# Mutating a minibinder against an archaeal RNA-processing protein

A helix-borne tryptophan, with nonpolar and charged neighbours, marks the binding site on this RNA-processing protein from Candidatus Naiadarchaeales. Its designed partner is a 69-residue minibinder. No experiments stand behind these structures or binding outcomes; all are computed predictions.

Target sequence: MVEYIKITSERLKVLLADKQTIPQIENATHTKIEIDRKTEQIEIYEKKDTPDPLGTWRARDVIKAIGRGFVKETAFRLLDEEAVLIIIDLNEYAHKKKNALERIKGRIIGTEGKSKQRIAEITDTDIVVYGKTVSIIGKLENAELAARAITMLCEGAMHNTVFRMLGREAGAL

Starting binder: MRNPSYNDTSDAEALLIFEAALDGFKSGLISRRKIYIVLRLLGYDIDIDDMSDDEIEDLLREIIEEYRQ

The predicted pose of the binder on its target:
Amino acid sequence: MVEYIKITSERLKVLLADKQTIPQIENATHTKIEIDRKTEQIEIYEKKDTPDPLGTWRARDVIKAIGRGFVKETAFRLLDEEAVLIIIDLNEYAHKKKNALERIKGRIIGTEGKSKQRIAEITDTDIVVYGKTVSIIGKLENAELAARAITMLCEGAMHNTVFRMLGREAGAL
Amino acid sequence: MRNPSYNDTSDAEALLIFEAALDGFKSGLISRRKIYIVLRLLGYDIDIDDMSDDEIEDLLREIIEEYRQ
């Protein structure tokens, strides 16, 4: 299996700044990762006789997490079988309206980042707002709950409504 | 019912993932929990807790066939 990904040049520099990052991903996922310096395309190859049939997909998600603004240590949570990455495209909610993207980001982040921080704490997830996306790392059910909260904010729900839902649903986890 | 799409997984990619998941499940390399995670992330809201291993394999074969059409 071969996976192809491209991340921004800025985030590619971050990925490559620590020369141990790629080998650590390769070892954990039983893959070979090659980067075309000219196109900056990242190619992920499955090694023969891998004990991890989904290794290329896992390696892809670690690299995508770094590309979406996570630091290496947080992205490496995805090497754990229980952790998942959810990426929410904020453009889906902007409807091509002027400044809608920035207003949506402001609703998610909240004053001094308090809204995003509180969602992350309640759901036991890591959350990054970067460019046109919000990305979430955590256990499946936790990440889905955080994604639901963020989607509600994107759709215009009141913060009080979102946090009441979180309080109820997080107790069931 | 399908959950919201995670923007970066195409239908062609999902087919490959489900094929690898089925083969890995049959060989004991992929757990029931991992199959459930794959299903959820690729848009399938299906509870497999009460399914036998054979039923899970049949479910994955059905999904794969849908993607191949």
């Amino acid at each position: 299996m071969v996976e192809y990904i491209k991340i921004t040049s800025e985030r590619l520099k971050v990925l490559l700044a620590d020369k141990q990052t790629i080998p650590q991903i390769e070892n954990a996922t039983h893959t070979k990762i090659e980067i075309d310096r000219k196109t900056e395309q990242i190619e992920i190859y499955e090694k023969k006789d891998t004990p991890d049939p989904l290794g290329t997909w896992r390696a892809r998600d670690v690299i995508k997490a770094i590309g979406r603004g996570f630091v290496k240590e947080t992205a490496f949570r995805l090497l754990d079988e229980e952790a998942v990455l959810i990426i929410i495209d904020l453009n889906e909610y902007a409807h091509k309206k002027k400044n809608a993207l920035e207003r949506i980001k402001g609703r998610i982040i909240g004053t001094e980042g308090k809204s995003k921080q509180r969602i992350a704490e309640i759901t036991d997830t890591d959350i990054v707002v970067y460019g046109k996306t919000v990305s979430i790392i955590g256990k499946l059910e936790n990440a889905e709950l955080a994604a639901r909260a963020i989607t509600m904010l994107c759709e215009g729900a009141m913060h009080n409504t979102v946090f009441r839902m979180l309080g109820r649903e997080a107790g069931a986890l | 019912m399908r959950n919201p799409s995670y923007n970066d997984t195409s239908d062609a990619e999902a087919l490959l993932i489900f094929e690898a998941a089925l083969d890995g499940f049959k060989s004991g390399l992929i757990s029931r929990r991992k199959i459930y995670i794959v299903l959820r992330l690729l848009g399938y809201d299906i509870d497999i807790d009460d399914m036998s291993d054979d039923e899970i394999e049949d479910l994955l074969r059905e999904i794969i066939e849908e993607y191949r059409q």

At the start, binder Ile17 in helix 1 and Val38 and Leu41 in helix 2 gather around that tryptophan, target Trp57. The loop between these helices covers target Pro53 and Leu54, while an N-terminal loop reaches target Arg60 and Ile86. Every mutation is made in the binder, on the best design so far, called the parent.

## Step 1: Asn7Asp

The binder is changed by Asn7Asp in the N-terminal loop, where asparagine only grazes target Ile87. What follows for predicted binding is essentially no net effect, and the parent stays. Asp7 forms salt bridges with target Arg60 and Lys64 but sits near the negative Asp61, so attraction and repulsion may cancel.

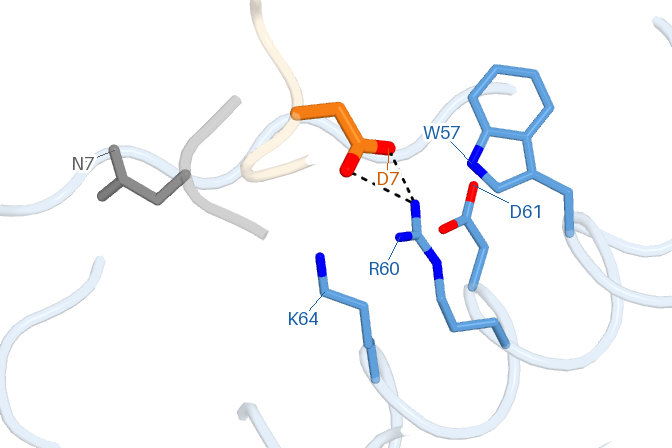
Asn7Asp with the old binder laid onto the new pose, showing the old side chain in gray, the new in orange, and target Trp57, Arg60, Asp61 and Lys64 in blue. Here and below, any dashes link polar atoms that lie close in one sampled model; the text goes by what most predictions agree on, which may be fewer bonds.

## Step 2: Tyr6Lys

Loop residue Tyr6 rests against target Ile86. From what the model says, Tyr6Lys likely enhances binding, and it is carried forward.

Lys6 keeps the Ile86 contact, adds a salt bridge to target Glu144 and pairs its backbone with that of target Ile87. Binder Asn7 also gains a hydrogen bond to target Asp61, and binder Leu42 meets Trp57. Lysine plausibly suits this spot because its hydrocarbon stem can pack while its charged tip reaches the acid.

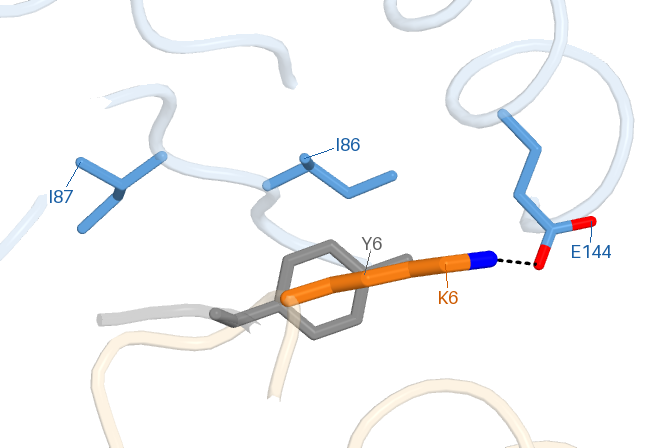
Tyr6Lys beside target Ile86, Ile87 and Glu144.

## Step 3: Asp8Ala, Ile17Val, Ala21Asn and Arg40Glu

Loop residue Asp8 bonds to target Arg60 and Lys64. In helix 1, Ile17 touches target Trp57 and Ala21 skims Leu54; in helix 2, Arg40 lies on target Leu140 and pairs with Glu144. With Asp8Ala, Ile17Val, Ala21Asn and Arg40Glu in place, predicted engagement is far worse than the parent's, and the set is dropped.

The model finds no reliable placement for this variant. Putting an acid opposite Glu144 is a reasonable suspect, but no mutation is isolated.

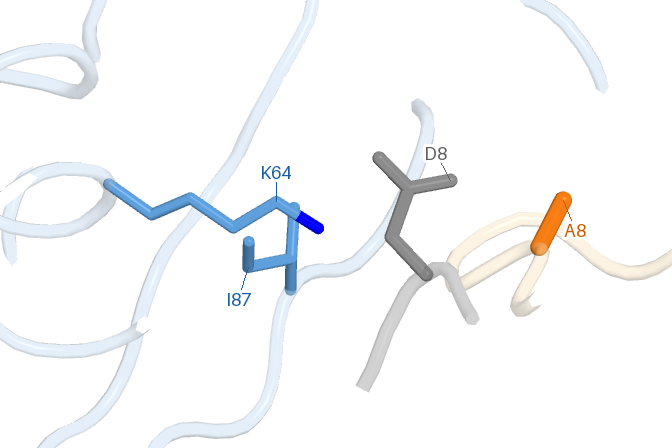
Asp8Ala near target Lys64 and Ile87, with the variant laid onto the parent's pose.

## Step 4: Asn7Tyr

Binder Asn7 now touches target Trp57 and hydrogen-bonds to Arg60, Asp61 and Lys64. Asn7Tyr leaves the modelled hold on the target looser, so asparagine stays. Tyr7 trades that network for contact with target Leu85, while binder Lys6 loses Ile86 and binder Leu42 loses Trp57. The ring probably cannot fit where the small polar group does.

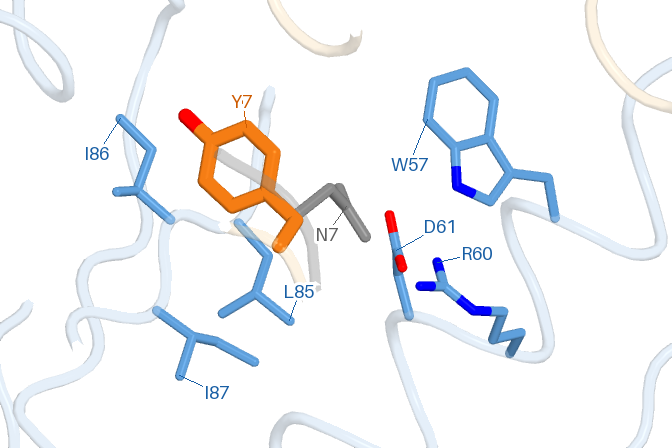
Asn7Tyr among target Trp57, Arg60, Asp61, Leu85, Ile86 and Ile87.

## Step 5: Asp8Gly

Binder Asp8 makes backbone hydrogen bonds to target Arg60 and Lys64, plus a salt bridge to the latter. Computed engagement by the Asp8Gly variant intensifies, making it the parent.

The salt bridge goes, but the backbone bonds survive. Binder Thr9 gains a hydrogen bond to target Trp57, and binder Ile17 reaches target Met1. Glycine's backbone freedom may let the loop settle more comfortably.

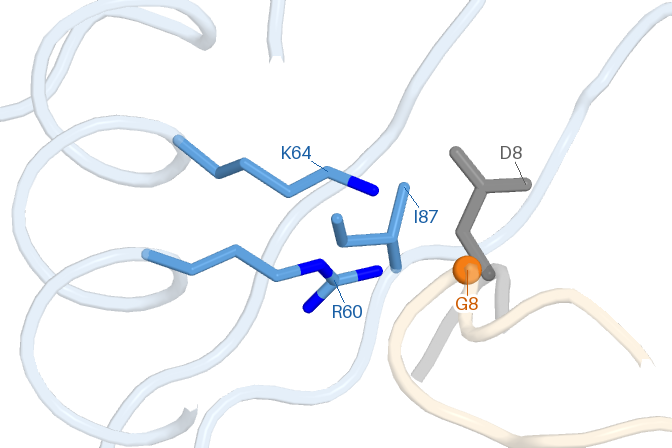
Asp8Gly beside target Arg60, Lys64 and Ile87.

## Step 6: Leu42Ala

Leu42, in binder helix 2, leans on target Trp57. Leu42Ala renders the binder far less potent in predicted binding and is discarded. Ala42 makes no lasting target contact, and the loop loses hydrogen bonds to target Arg60 and Asp61. The leucine's bulk may help support the loop as well as cover the tryptophan.

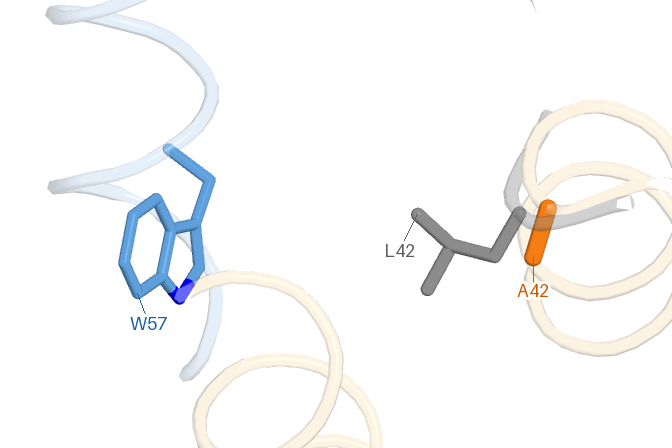
Leu42Ala next to target Trp57.

## Step 7: Leu41Tyr

The binder is changed by Leu41Tyr, at a helix 2 position touching target Trp57 and Val84. A large predicted impairment follows, and the parent stands.

Tyr41 keeps those contacts and hydrogen-bonds to the backbone of target Leu85, and helix 2 gains contacts with target Glu81 and Glu82. However, binder Lys6 loses Ile86, Ile87 and Glu144, suggesting that the ring crowds the loop off the target's strand.

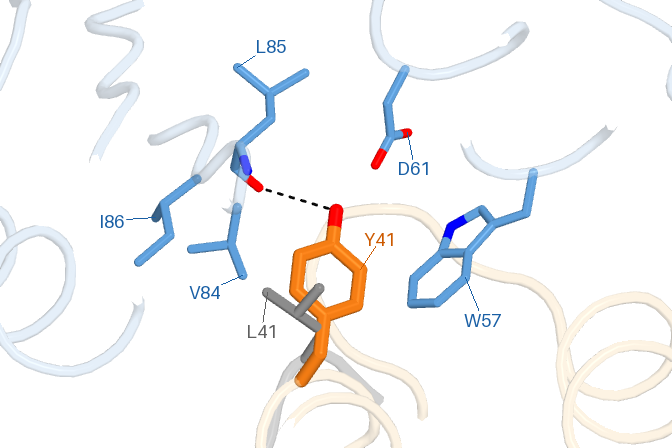
Leu41Tyr among target Trp57, Asp61, Val84, Leu85 and Ile86.

## Step 8: Glu57Ala

The binder's own Glu57, in helix 3, has no persistent contact with the target. According to the model, Glu57Ala likely has no real effect on binding, and it is not kept. Alanine finds no partner either, as expected away from the interface.

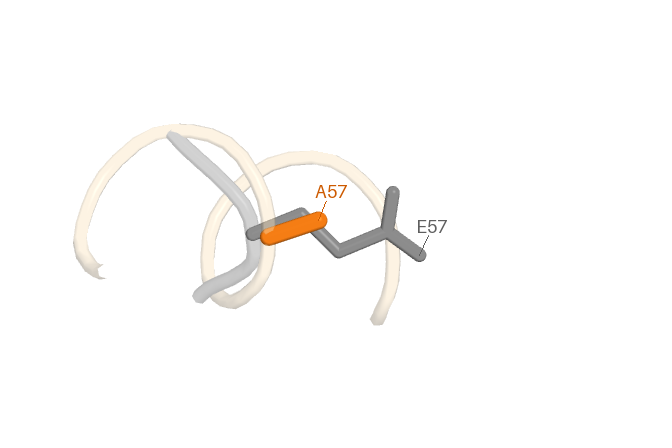
Glu57Ala, with no target residue close enough to draw.

## Step 9: Asn7Asp, Ile30Val, Leu41Val and Glu62Arg

Binder Asn7 bonds to target Arg60, Asp61 and Lys64, and loop residue Ile30 covers target Pro53 and Leu54. Binder Leu41 touches Trp57 and Val84, while Glu62 in helix 3 has no stable partner on the target. With Asn7Asp, Ile30Val, Leu41Val and Glu62Arg in place, the target is predicted to be engaged better, and all four enter the parent.

Both valines keep their predecessors' contacts, and Arg62 stays off the interface. Asp7 hydrogen-bonds to target Trp57 and, through its backbone, Lys64, while touching Leu85 and the like-charged Asp61. Binder Ala12 and Arg33 gain packing on target Glu3 and Glu82, respectively. Binder Lys6 swaps its Glu144 salt bridge for packing, and Gly8 loses its backbone bonds. No single mutation earns the credit; Asn7Asp alone is neutral in the starting design.

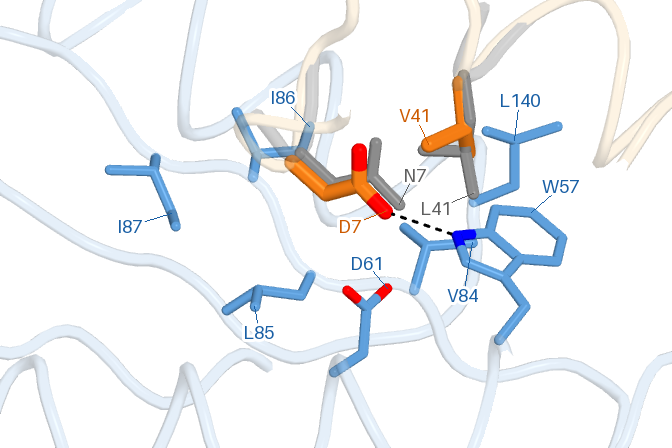
Asn7Asp and Leu41Val with target Trp57, Asp61, Val84, Leu85, Ile86, Ile87 and Leu140.

## Step 10: Leu29Ile

Leu29, in the loop after binder helix 1, sits on target Pro53. Leu29Ile leaves the predicted hold about as it was, so leucine stays. Ile29 covers the same proline, which apparently accepts either nonpolar shape.

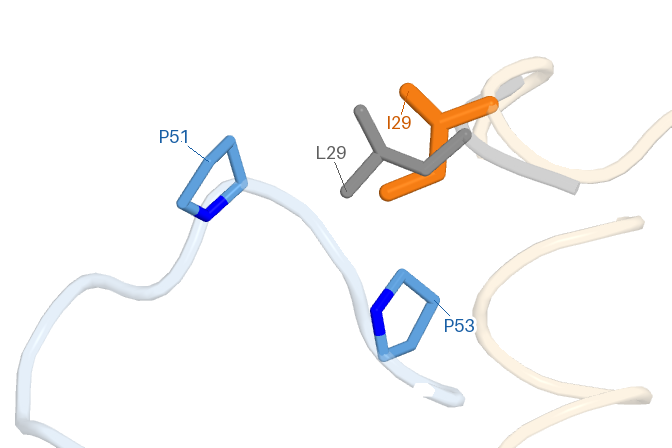
Leu29Ile beside target Pro51 and Pro53.

## Step 11: Val41Gln

Binder Val41 nestles against target Trp57 and Val84. Modelled engagement by the Val41Gln variant persists essentially unchanged, and the parent remains. Gln41 preserves the packing and hydrogen-bonds to the backbone of target Leu85. That gain may be offset by the cost of burying an amide, or by binder Lys6 and Ala12 slipping off target Glu144 and Glu3.

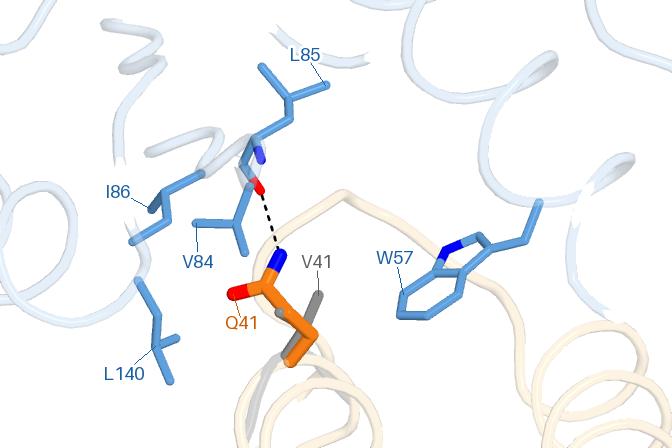
Val41Gln among target Trp57, Val84, Leu85, Ile86 and Leu140.

## Step 12: Glu13Trp, Leu16Tyr, Gly24Asp and Val38Thr

In binder helix 1, Glu13 touches target Glu3 and pairs with Arg60, Leu16 has no regular target contact, and Gly24 brushes target Pro53. Val38 in helix 2 meets Trp57. Together, Glu13Trp, Leu16Tyr, Gly24Asp and Val38Thr render the binder far less potent in the prediction, and none is kept.

No trustworthy complex emerges. Losing the Arg60 salt bridge or adding bulk along helix 1 could contribute, but the effects cannot be separated.

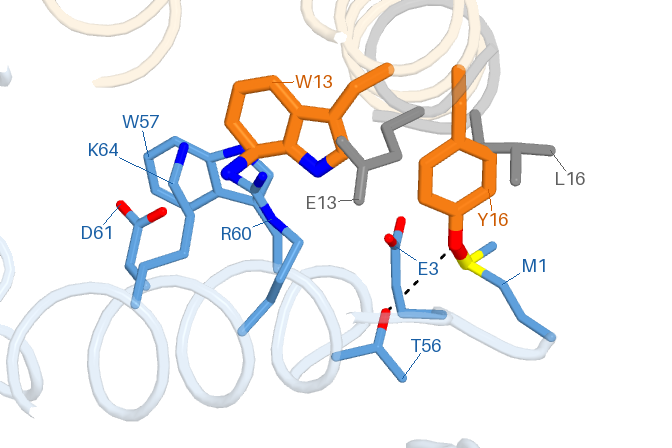
Glu13Trp and Leu16Tyr with target Met1, Glu3, Thr56, Trp57, Arg60, Asp61 and Lys64.

## Step 13: Asp7Ile

The binder is changed by Asp7Ile, replacing the loop residue that bonds to target Trp57 and Lys64 and touches Asp61 and Leu85. Predicted binding is impaired, so aspartate stays.

Ile7 lies against target Ile87 and Asp89 and takes over the Ile87 backbone bond from binder Lys6, which also loses Glu144. As with tyrosine, a larger, less polar residue here seems to pull the loop out of position.

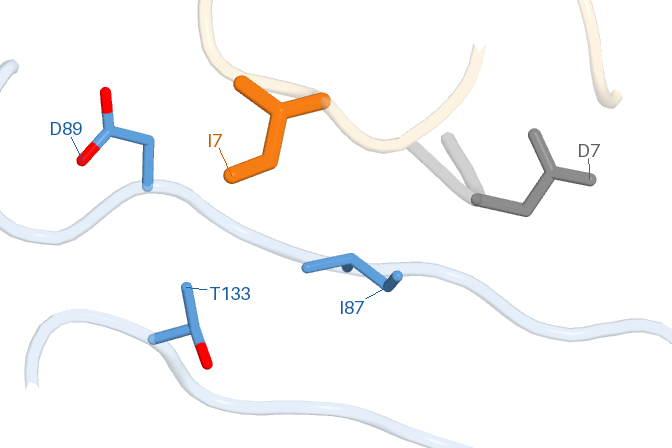
Asp7Ile near target Ile87, Asp89 and Thr133, with the old binder laid onto the new pose.

## Step 14: Lys34Tyr

Lys34 in binder helix 2 touches target Leu54 and bonds to the Glu81 backbone, close to the target's positive Arg58. From what the model says, Lys34Tyr likely makes no net difference to binding, and it is not adopted.

Tyr34 lies against Leu54, Trp57 and Glu81 and hydrogen-bonds to Arg58. Relief of the charge repulsion may be balanced by lost packing between binder Ala20 and target Pro53, and between binder Arg33 and target Glu82.

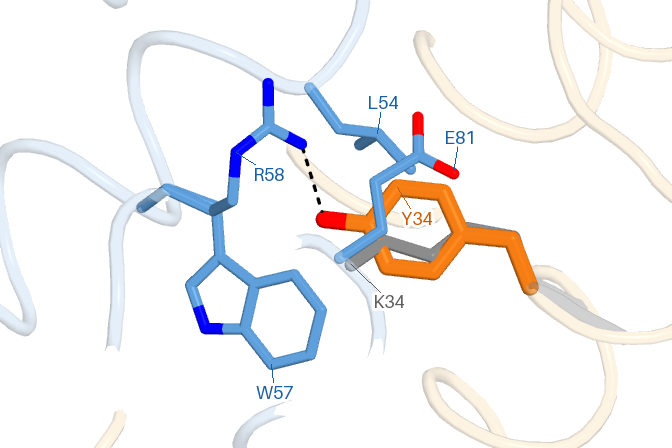
Lys34Tyr among target Leu54, Trp57, Arg58 and Glu81.

## Step 15: Ile17Glu, Gly24Ala, Ile37Glu and Val41Ile

Binder Ile17 and Val41 flank target Trp57, with Val41 also on Val84. Binder Ile37 covers target Leu140, and Gly24 just reaches Pro53. With Ile17Glu, Gly24Ala, Ile37Glu and Val41Ile in place, computed engagement is far worse, and the parent is retained.

The binding geometry is too uncertain to read. Placing charges against nonpolar surfaces is a plausible cause, though neither glutamate is tested alone.

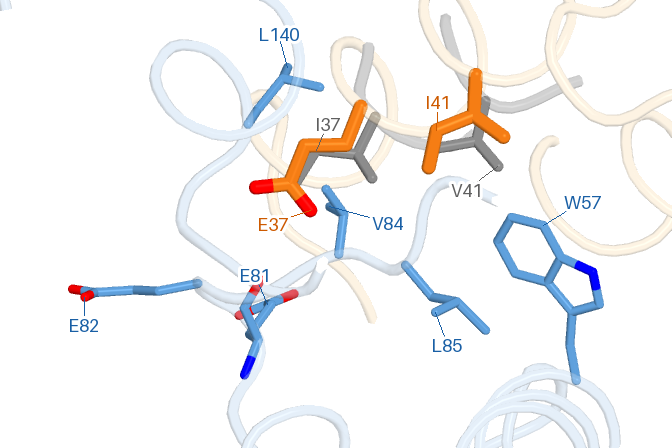
Val41Ile and Ile37Glu with target Trp57, Glu81, Glu82, Val84, Leu85 and Leu140.

## Step 16: Val41Lys

Val41Lys replaces the binder valine lying on target Trp57 and Val84. It leaves the predicted hold far looser and is dropped.

Lys41 keeps the packing and forms a salt bridge with target Asp61, but binder Asp7 loses its Trp57 bond and Asp61 packing, and Lys6 loses Glu144. The long, charged side chain may compete with the loop for the same patch.

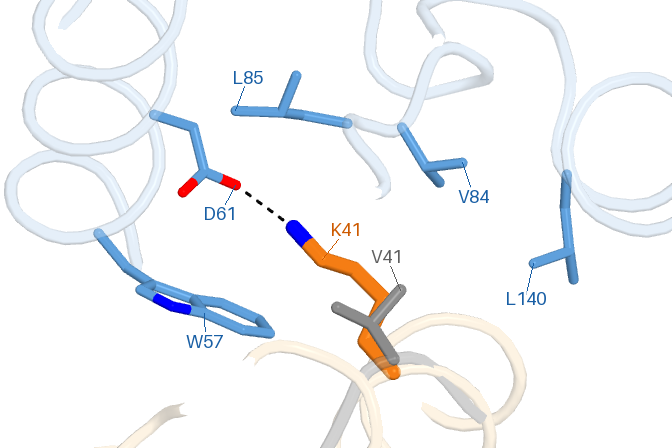
Val41Lys among target Trp57, Asp61, Val84, Leu85 and Leu140.

## Step 17: Val38Ala

Val38 in binder helix 2 contacts target Trp57. Predicted engagement by the Val38Ala variant persists at about the parent's level, so valine stays. Ala38 still reaches the ring and binder Leu42 returns to it, perhaps making up for binder Lys6 losing target Glu144 and Lys34 losing its bond to target Glu81.

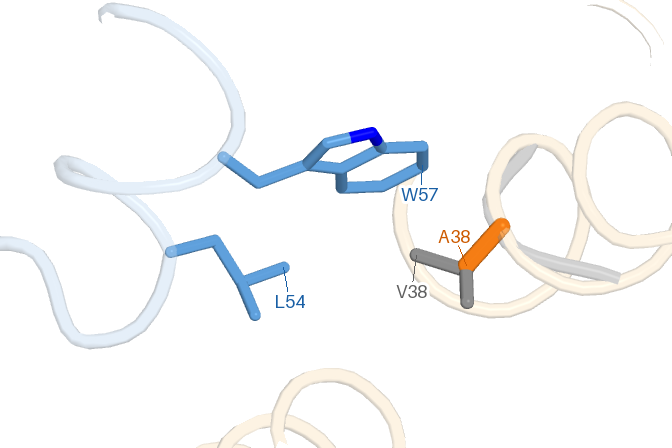
Val38Ala beside target Leu54 and Trp57.

## The resulting design

The best design is the parent from step 9, carrying Tyr6Lys, Asn7Asp, Asp8Gly, Ile30Val, Leu41Val and Glu62Arg. It is predicted to bind far better than the start, with a confidently modelled interface.

Final binder: MRNPSKDGTSDAEALLIFEAALDGFKSGLVSRRKIYIVLRVLGYDIDIDDMSDDEIEDLLRRIIEEYRQ

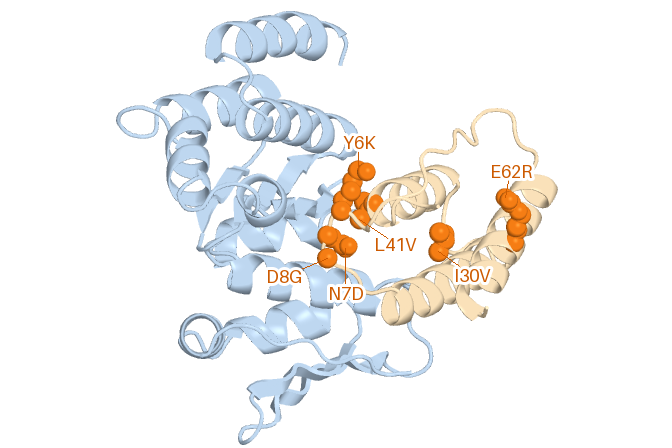
The final complex, with the target pale blue, the binder pale orange and side chains that differ from the start as orange spheres.

## What this target wants

The predictions favor nonpolar cover for target Trp57 and Val84, supplied by binder positions 17, 38 and 41, with leucine rather than alanine at 42. Position 38 tolerates alanine. Position 41 accepts leucine, valine or glutamine, whereas tyrosine and lysine are best avoided despite the bonds they add. Aliphatic residues at 29 and 30 cover the target's Pro53 and Leu54 patch, and binder Tyr36 and Ile37 cover Leu140.

In the N-terminal loop, the predictions favor lysine at 6 beside target Ile86 and Glu144, a small polar residue at 7 rather than tyrosine or isoleucine, and glycine at 8. Mutations that gain a local contact while dislodging this loop tend to fare worse.

The favored design also keeps complementary charges: binder Glu13 against target Arg60, Arg33 against Glu82 and Glu141, and Arg40 against Glu144. Replacing Glu13, reversing the charge at 40 and putting acids at 17 or 37 all look risky, although that evidence comes only from combined mutations.